Engineer: The target is a DUF2141 domain-containing protein from Flavobacteriaceae, with this sequence: MKYLFLFLIVLSLNTYAQNEQLVLSIDNITKIKGTIEVGVFNKSDGFLEKNTAIKNYSIPVNNHTLIYTIKDLPEGDYAISMYQDINEDKKCNLNFIGVPKEPYAFSNNVKPKFSAPNFEECKFRLEKKTKLSISLLE

The starting design is a 71-residue helical minibinder: SEDLEEYREMLETLRDLVKEAAKNPKYIKAADELFKRFEQKMKDSPNYTEEILQEYEELKEEFEEIVRANQ

Predicted starting complex, target first:
């Protein structure tokens, strides 16, 4: 058996997916206080459940609009949830339909009426440089 | 109180949801779930007013008619 063939197989198995840029433009921040707590999800199973986000980000609120770039996600389908943690306790208290009691948002600016949204409603494709405009709801 | 405000918000949501369920049966399941949450809250926090209880009973009766019409 030739060692060159085994070497090429090992090299191909070590090929890494390239991380993409996700630029979040977050607006309608009425109180300049606390942090925007962002959760990223990549599948429907467990969507919005506690401790199921694949990545979490904490963005200090210093303006009525924020730009934040996520650079550590490979190309793929994702959904984003966020809330403004005004008192900085890292707790997301939910109302009776399952959305945060503090200002919140979802990717695609889904506005829940009767229940929390599902993954498919919030889903977007991250490829190359992707920009999302997300407006907080109160 | 916060409980009374939440009761009123739940009633507003129930009112809208019953209206939608009357138009489209796909909302019946969501309405049934929200009624169950309201009823559980009444057990857990019995500080609701007679006005709140009366509106709940009216919405529940309307919802039950919708369910019967779709059987």
């Amino acid at each position: 058996m030739k060692y060159l063939f085994l070497f090429l197989i090992v090299l191909s198995l070590n090929t890494y997916a390239q991380n993409e840029q996700l630029v979040l433009s977050i607006d309608n921040i009425t109180k300049i206080k606390g942090t925007i707590e962002v959760g990223v999800f990549n599948k429907s199973d467990g969507f919005l459940e506690k401790n199921t986000a694949i990545k979490n980000y904490s963005i200090p609120v210093n303006n009525h609009t924020l730009i934040y770039t996520i650079k550590d996600l490979p190309e793929g389908d994702y959904a984003i949830s966020m809330y403004q943690d005004i008192n900085e306790d890292k707790k997301c208290n939910l109302n009776f339909i399952g959305v945060p009691k503090e200002p919140y948002a979802f990717s695609n600016n889904v506005k829940p009426k009767f229940s929390a949204p599902n993954f498919e409603e919030c889903k977007f494709r991250l490829e190359k440089k992707t920009k999302l405009s997300i407006s907080l709801l109160e | 109180s916060e409980d009374l405000e939440e009761y009123r918000e739940m009633l507003e949501t129930l009112r809208d949801l019953v209206k939608e369920a009357a138009k489209n049966p796909k909302y019946i399941k969501a309405a049934d779930e929200l009624f169950k949450r309201f009823e559980q809250k009444m057990k857990d926090s019995p500080n609701y007013t007679e006005e709140i209880l009366q509106e709940y009973e009216e919405l529940k009766e309307e919802f039950e008619e919708i369910v019967r019409a779709n059987q």

Where does it sit?

Analyst: Its first two helices lie against target loops bearing Phe96 and Phe114. Every target residue we discuss is numbered 95 or above, and lower numbers belong to the binder. All the complexes are computed models, and the binding outcomes drawn from them are predictions, not measurements.

Engineer: The best design so far is our template for each round. What does Tyr27Trp do in helix 2?

Analyst: It is predicted to improve binding and becomes the template. Either ring rests against target Phe114. Binder Leu34 gains contact with Ile97, and Arg37 and Phe38 settle against Phe96, while Glu9 leaves Phe96 and Thr13 leaves Phe114. The larger ring may seat helix 2 better.

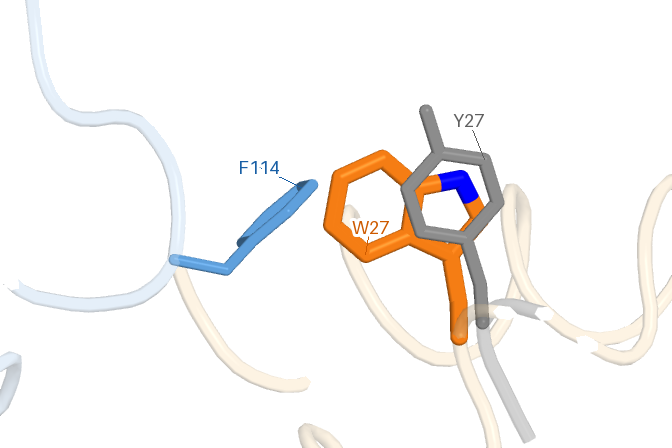
Tyr27Trp beside target Phe114, with the old side chain gray, the new one orange and the target blue. In every panel, a dashed line is a polar contact in that particular model; the text follows the consensus of the predictions, so the two can differ.

Engineer: What about Asn24Asp, in a binder loop?

Analyst: The calculation favors it, so it is carried forward. Neither residue keeps a contact with the target, so the contacts don't explain the gain.

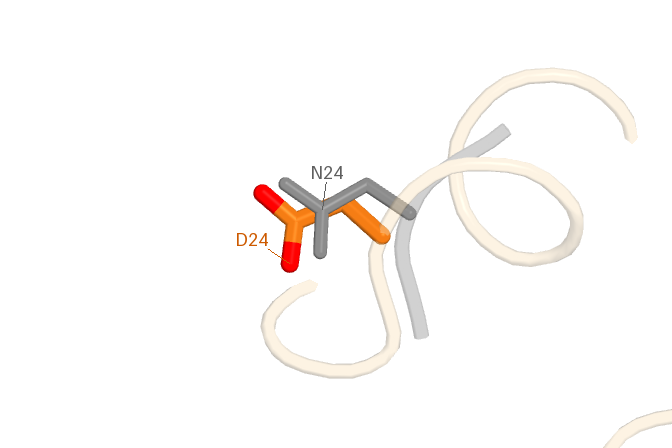
Asn24Asp, with no target residue near enough to draw.

Engineer: And Leu34Val in helix 2?

Analyst: A large predicted loss. Leucine touches target Phe96 and Ile97, whereas valine reaches only Phe96, and binder Leu14 and Phe38 lose that ring. The shorter side chain probably leaves this hydrophobic patch underfilled.

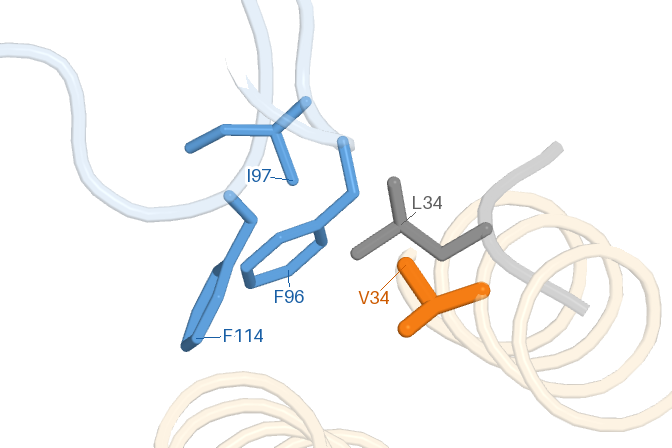
Leu34Val with target Phe96, Ile97 and Phe114.

Engineer: How does Leu17Pro fare in helix 1?

Analyst: It is strongly disfavored by the calculation. Proline keeps leucine's contact with target Phe114 and adds Ile97, but binder Asp16 and Glu20 lose Phe114, and Leu34 loses Phe96. Proline lacks the backbone hydrogen that helical bonding needs, so it may distort this stretch.

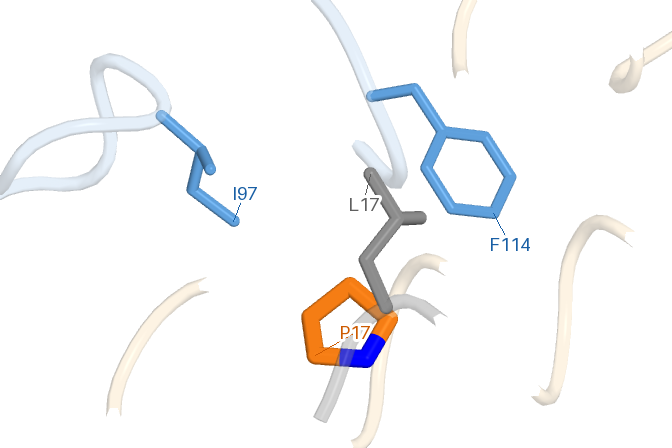
Leu17Pro with target Ile97 and Phe114, the old binder laid onto the new pose.

Engineer: Suppose Thr13Ile in helix 1 comes with Arg37Lys in helix 2?

Analyst: The pair is predicted to impair binding greatly. Ile13 keeps target Phe96 and adds Phe114. Lysine preserves arginine's hydrogen bond to the Phe96 backbone but not its packing against that residue, which binder Leu14 and Phe38 also lose. Neither change can be blamed alone.

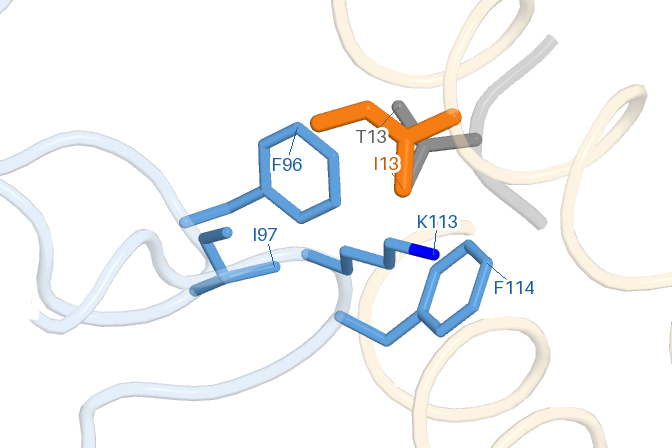
Thr13Ile with target Phe96, Ile97, Lys113 and Phe114.

Engineer: And Thr13Leu with Leu17Met?

Analyst: That underperforms badly in silico. In the template, Thr13 meets target Phe96 and Leu17 meets Phe114. The variant cannot be placed reliably on the target, so there are no new contacts to interpret.

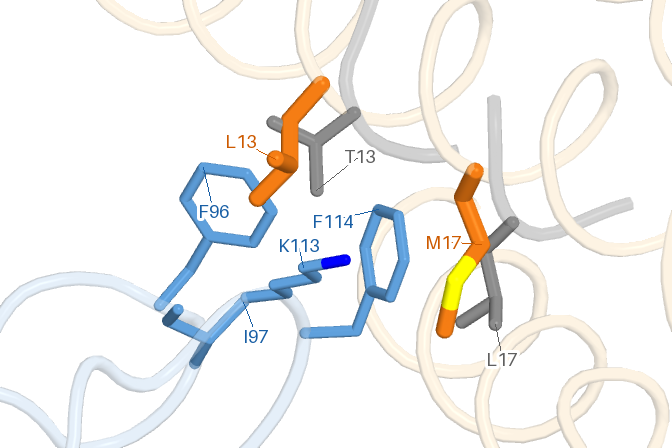
Thr13Leu and Leu17Met with target Phe96, Ile97, Lys113 and Phe114.

Engineer: What happens with Ala69Glu in helix 3?

Analyst: Predicted binding is about the same, and the template stays. Neither side chain engages the target consistently, which may be why the added charge matters little.

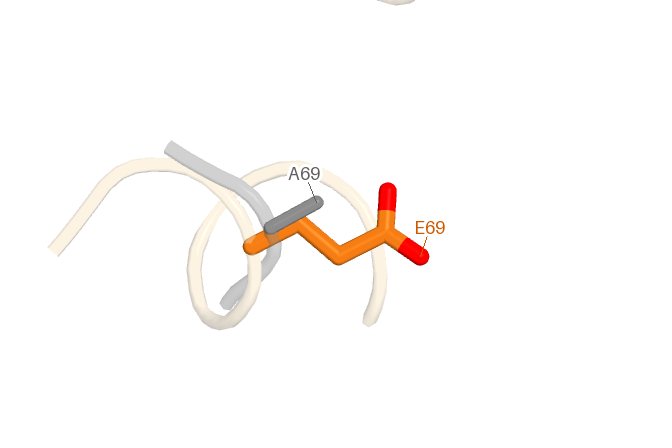
Ala69Glu, with no target residue within drawing range.

Engineer: How about Trp27Tyr together with Ala31Gly, both in helix 2?

Analyst: The pair outperforms the template in silico and replaces it. Tyrosine lies against target Phe114 as tryptophan does, and binder Ala30 now joins it. Position 31 has no stable target contact either way. Since tryptophan is favored in the first round, glycine may be what helps, perhaps by letting the helix settle closer, but no variant isolates it.

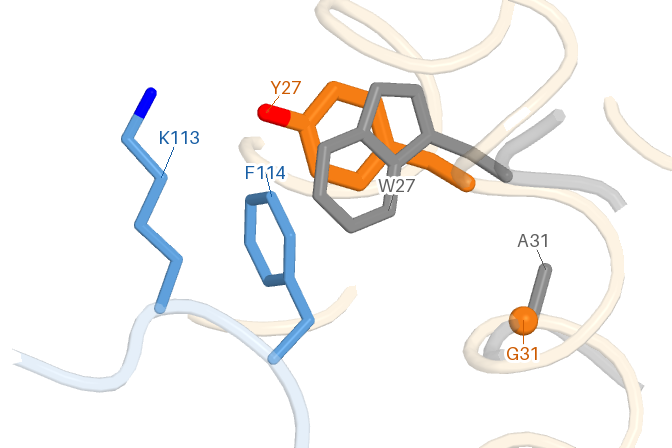
Trp27Tyr and Ala31Gly with target Lys113 and Phe114.

Engineer: What do Leu34Asp and Arg37Ile do together?

Analyst: They bring a large predicted loss. Leu34 in this template touches target Phe96, Ile97 and Phe114, and aspartate keeps only Phe96. Ile37 still meets Phe96, but its side chain cannot donate the hydrogen bond. Both the missing bond and a charge among nonpolar groups could contribute.

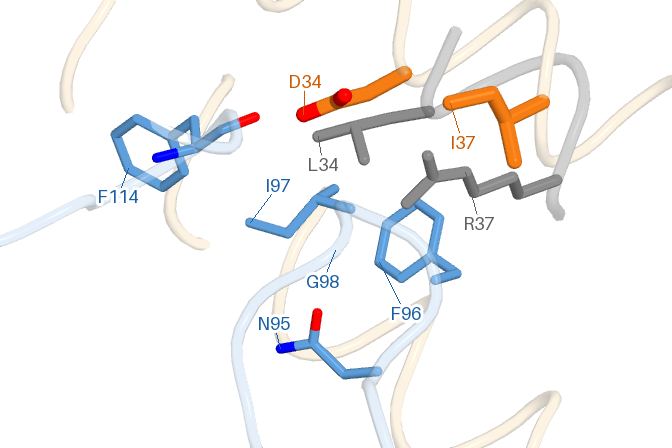
Leu34Asp and Arg37Ile with target Asn95, Phe96, Ile97, Gly98 and Phe114.

Engineer: And Arg37Asn alone?

Analyst: It is disfavored by the calculation. Asparagine retains both the packing against target Phe96 and the bond to its backbone, so the contacts leave the loss unexplained. Arginine's longer reach may offer better geometry.

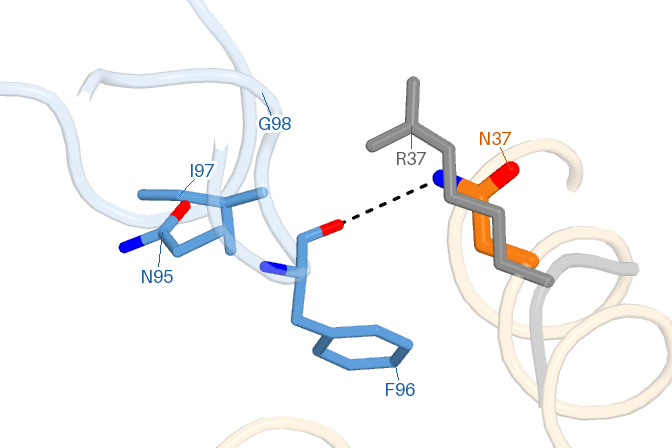
Arg37Asn with target Asn95, Phe96, Ile97 and Gly98.

Engineer: What follows from Asp16Pro in helix 1?

Analyst: It is predicted to impair binding severely. Aspartate touches target Phe114, while proline holds no lasting contact, and binder Leu34 loses Phe96. New salt bridges, from Glu9 to target Lys101 and Glu20 to target Lys113, apparently cannot offset what is probably a disturbed helix.

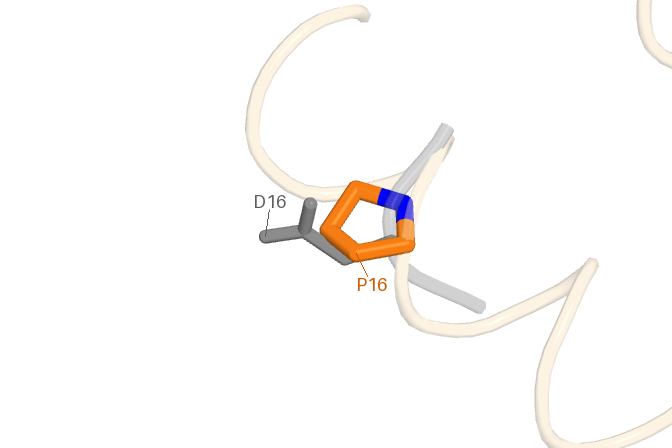
Asp16Pro, the old binder laid onto the new pose, with no target residue close enough to draw.

Engineer: How does Arg37Met compare with the template?

Analyst: It underperforms by a wide margin in silico. Methionine loses the hydrogen bond and only grazes target Phe96. Binder Leu14, Ala30 and Leu34 also lose Phe96, Phe114 and Ile97, respectively. This suggests that arginine's polar tip helps hold the surrounding packing in place.

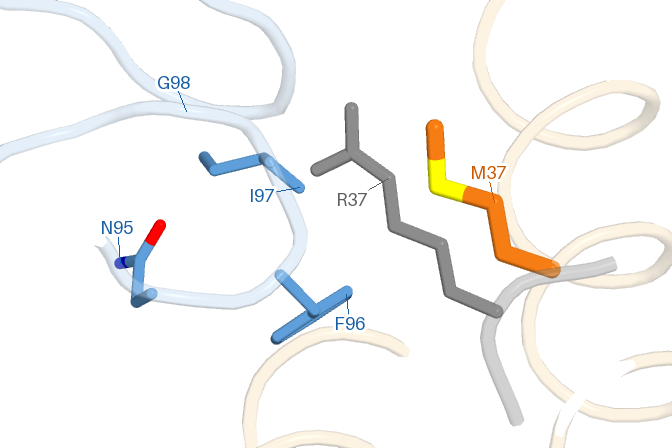
Arg37Met with target Asn95, Phe96, Ile97 and Gly98.

Engineer: And Ala30Ser in helix 2?

Analyst: The prediction is essentially unchanged, so alanine stays. Both small side chains sit against target Phe114, and there seems to be room for the hydroxyl.

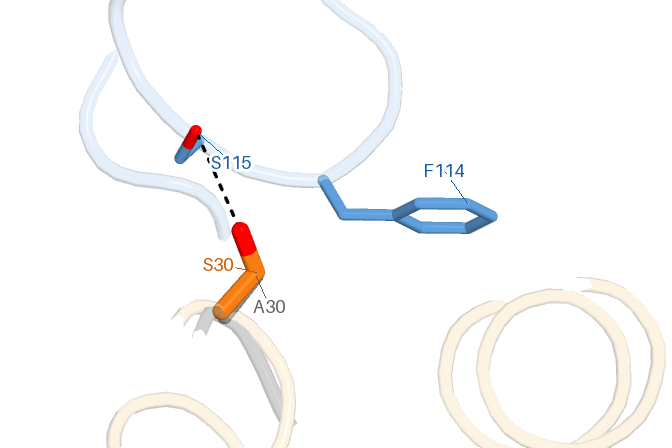
Ala30Ser with target Phe114 and Ser115.

Engineer: What about Leu14Ser with Leu17Trp, both in helix 1?

Analyst: The calculation strongly disfavors them. Leu14 rests against target Phe96, whereas serine only brushes Phe96 and Ile97. Trp17 keeps Phe114 and adds Ile97, but the binder shifts, with Thr13 losing Phe96, and Asp16 and Ala30 losing Phe114. Shrinking one side chain and enlarging its neighbor probably spoils the fit.

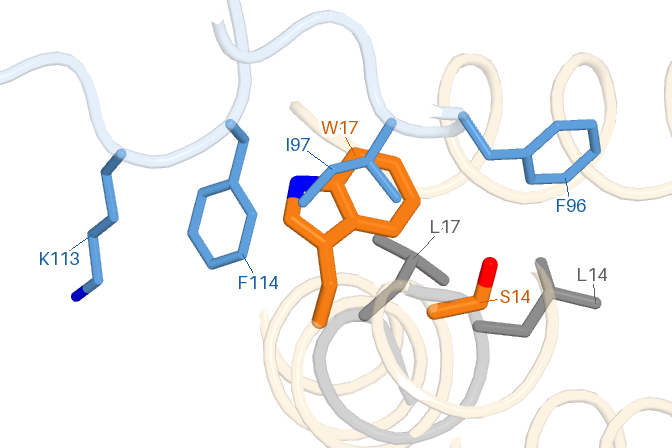
Leu14Ser and Leu17Trp with target Phe96, Ile97, Lys113 and Phe114, the old binder laid onto the new pose.

Engineer: And Leu17Thr combined with Arg37Val?

Analyst: A large predicted loss. The changes replace a leucine that meets target Phe114 and the arginine that bonds to Phe96. No dependable arrangement of the complex emerges, so the structural cause remains uncertain.

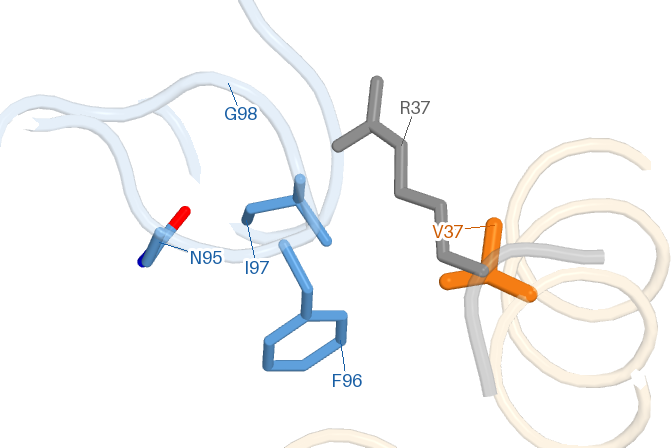
Arg37Val with target Asn95, Phe96, Ile97 and Gly98.

Engineer: How do Leu34Ile and Phe38Val fare in helix 2?

Analyst: They are predicted to impair binding sharply. Position 34 still touches target Phe96, Ile97 and Phe114, and position 38 still touches Phe96. However, binder Leu14 loses Phe96 and Ala30 loses Phe114. Both new side chains branch next to the backbone and valine is much smaller than phenylalanine, so shape may matter beyond being hydrophobic.

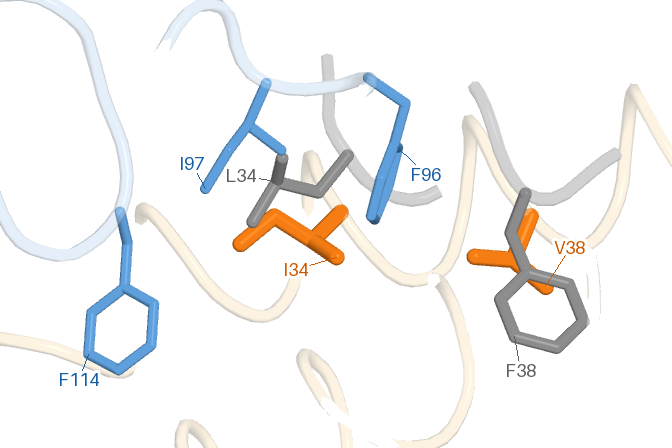
Leu34Ile and Phe38Val with target Phe96, Ile97 and Phe114.

Engineer: What of Leu17Ile with Arg37Tyr?

Analyst: The pair greatly underperforms in silico. Ile17 keeps target Phe114, and Tyr37 lies against Phe96 without the backbone bond. Binder Leu14, Ala30 and Leu34 lose the same contacts as with Arg37Met, which hints at position 37, though isoleucine may contribute.

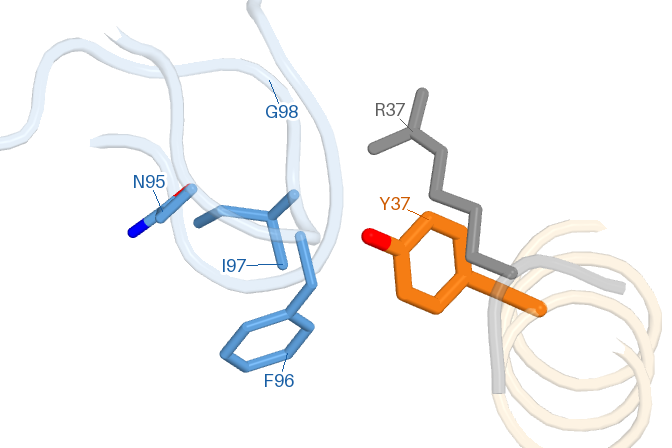
Arg37Tyr with target Asn95, Phe96, Ile97 and Gly98.

Engineer: And Leu17Tyr with Leu34Val?

Analyst: They are heavily disfavored by the calculation. Tyr17 stays on target Phe114, but position 34 loses it, as do Asp16 and Ala30, and Leu14 loses Phe96. Leu34Val alone is a large predicted loss on an earlier template, so tyrosine's share is unclear.

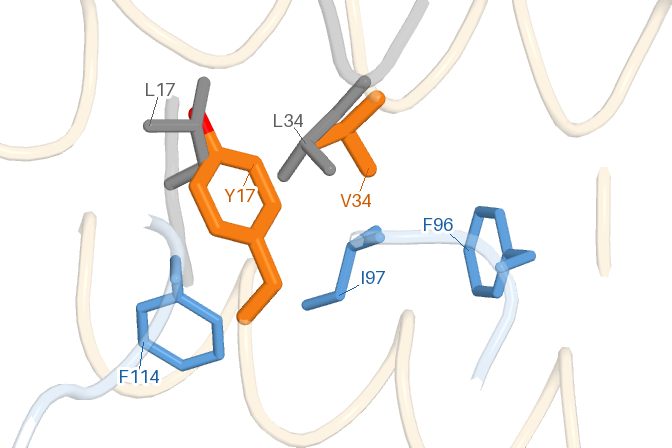
Leu17Tyr and Leu34Val with target Phe96, Ile97 and Phe114.

Engineer: What does Glu20Trp do in helix 1?

Analyst: It comes out about level in silico and is not kept. Tryptophan retains glutamate's contact with target Phe114 and adds Lys113, while binder Thr13 gains Phe114 and Tyr27 gains Lys113. Extra contacts need not mean better predicted binding.

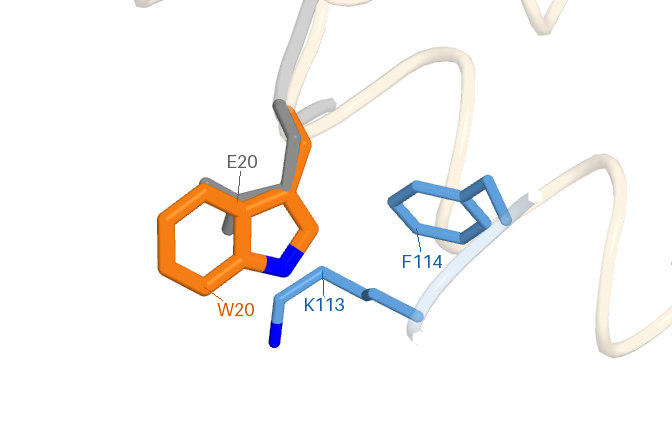
Glu20Trp with target Lys113 and Phe114.

Engineer: Which design is best overall?

Analyst: The template from round eight, which far outperforms the start in silico and has a confidently modeled interface. It carries Asn24Asp and Ala31Gly, with position 27 back to tyrosine: SEDLEEYREMLETLRDLVKEAAKDPKYIKAGDELFKRFEQKMKDSPNYTEEILQEYEELKEEFEEIVRANQ

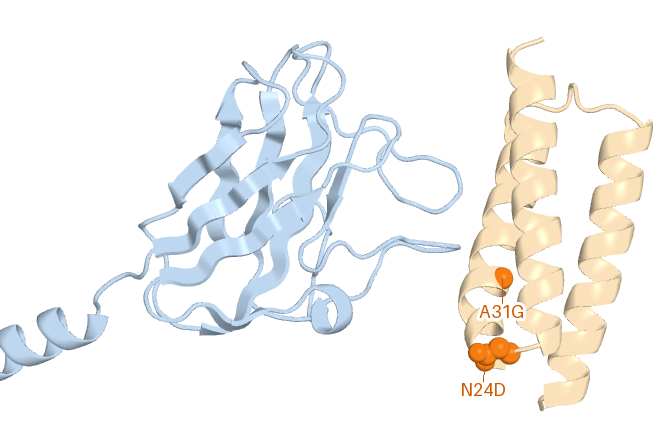
The whole final complex, with the target pale blue, the binder pale orange and side chains that differ from the start as orange spheres.

Engineer: So what does this target want from a binder?

Analyst: The predictions favor two intact helices fitted around its loop phenylalanines. Binder Met10, Thr13, Leu14, Arg37 and Phe38 surround target Phe96, while Asp16, Leu17, Glu20, Tyr27 and Ala30 surround target Phe114. Leu34 spans both and reaches Ile97.

They favor leucine at 34 and arginine at 37, which both packs against Phe96 and bonds to its backbone. Leucines at 14 and 17 and phenylalanine at 38 also look preferred, though that evidence comes mostly from paired changes. An aromatic ring suits 27, a small residue suits 30, and 20 accepts glutamate or tryptophan. Away from direct contact, they favor Asp24, and Gly31 alongside Tyr27. They argue against proline at 16 or 17, a shorter or charged side chain at 34, and giving up the hydrogen bond at 37.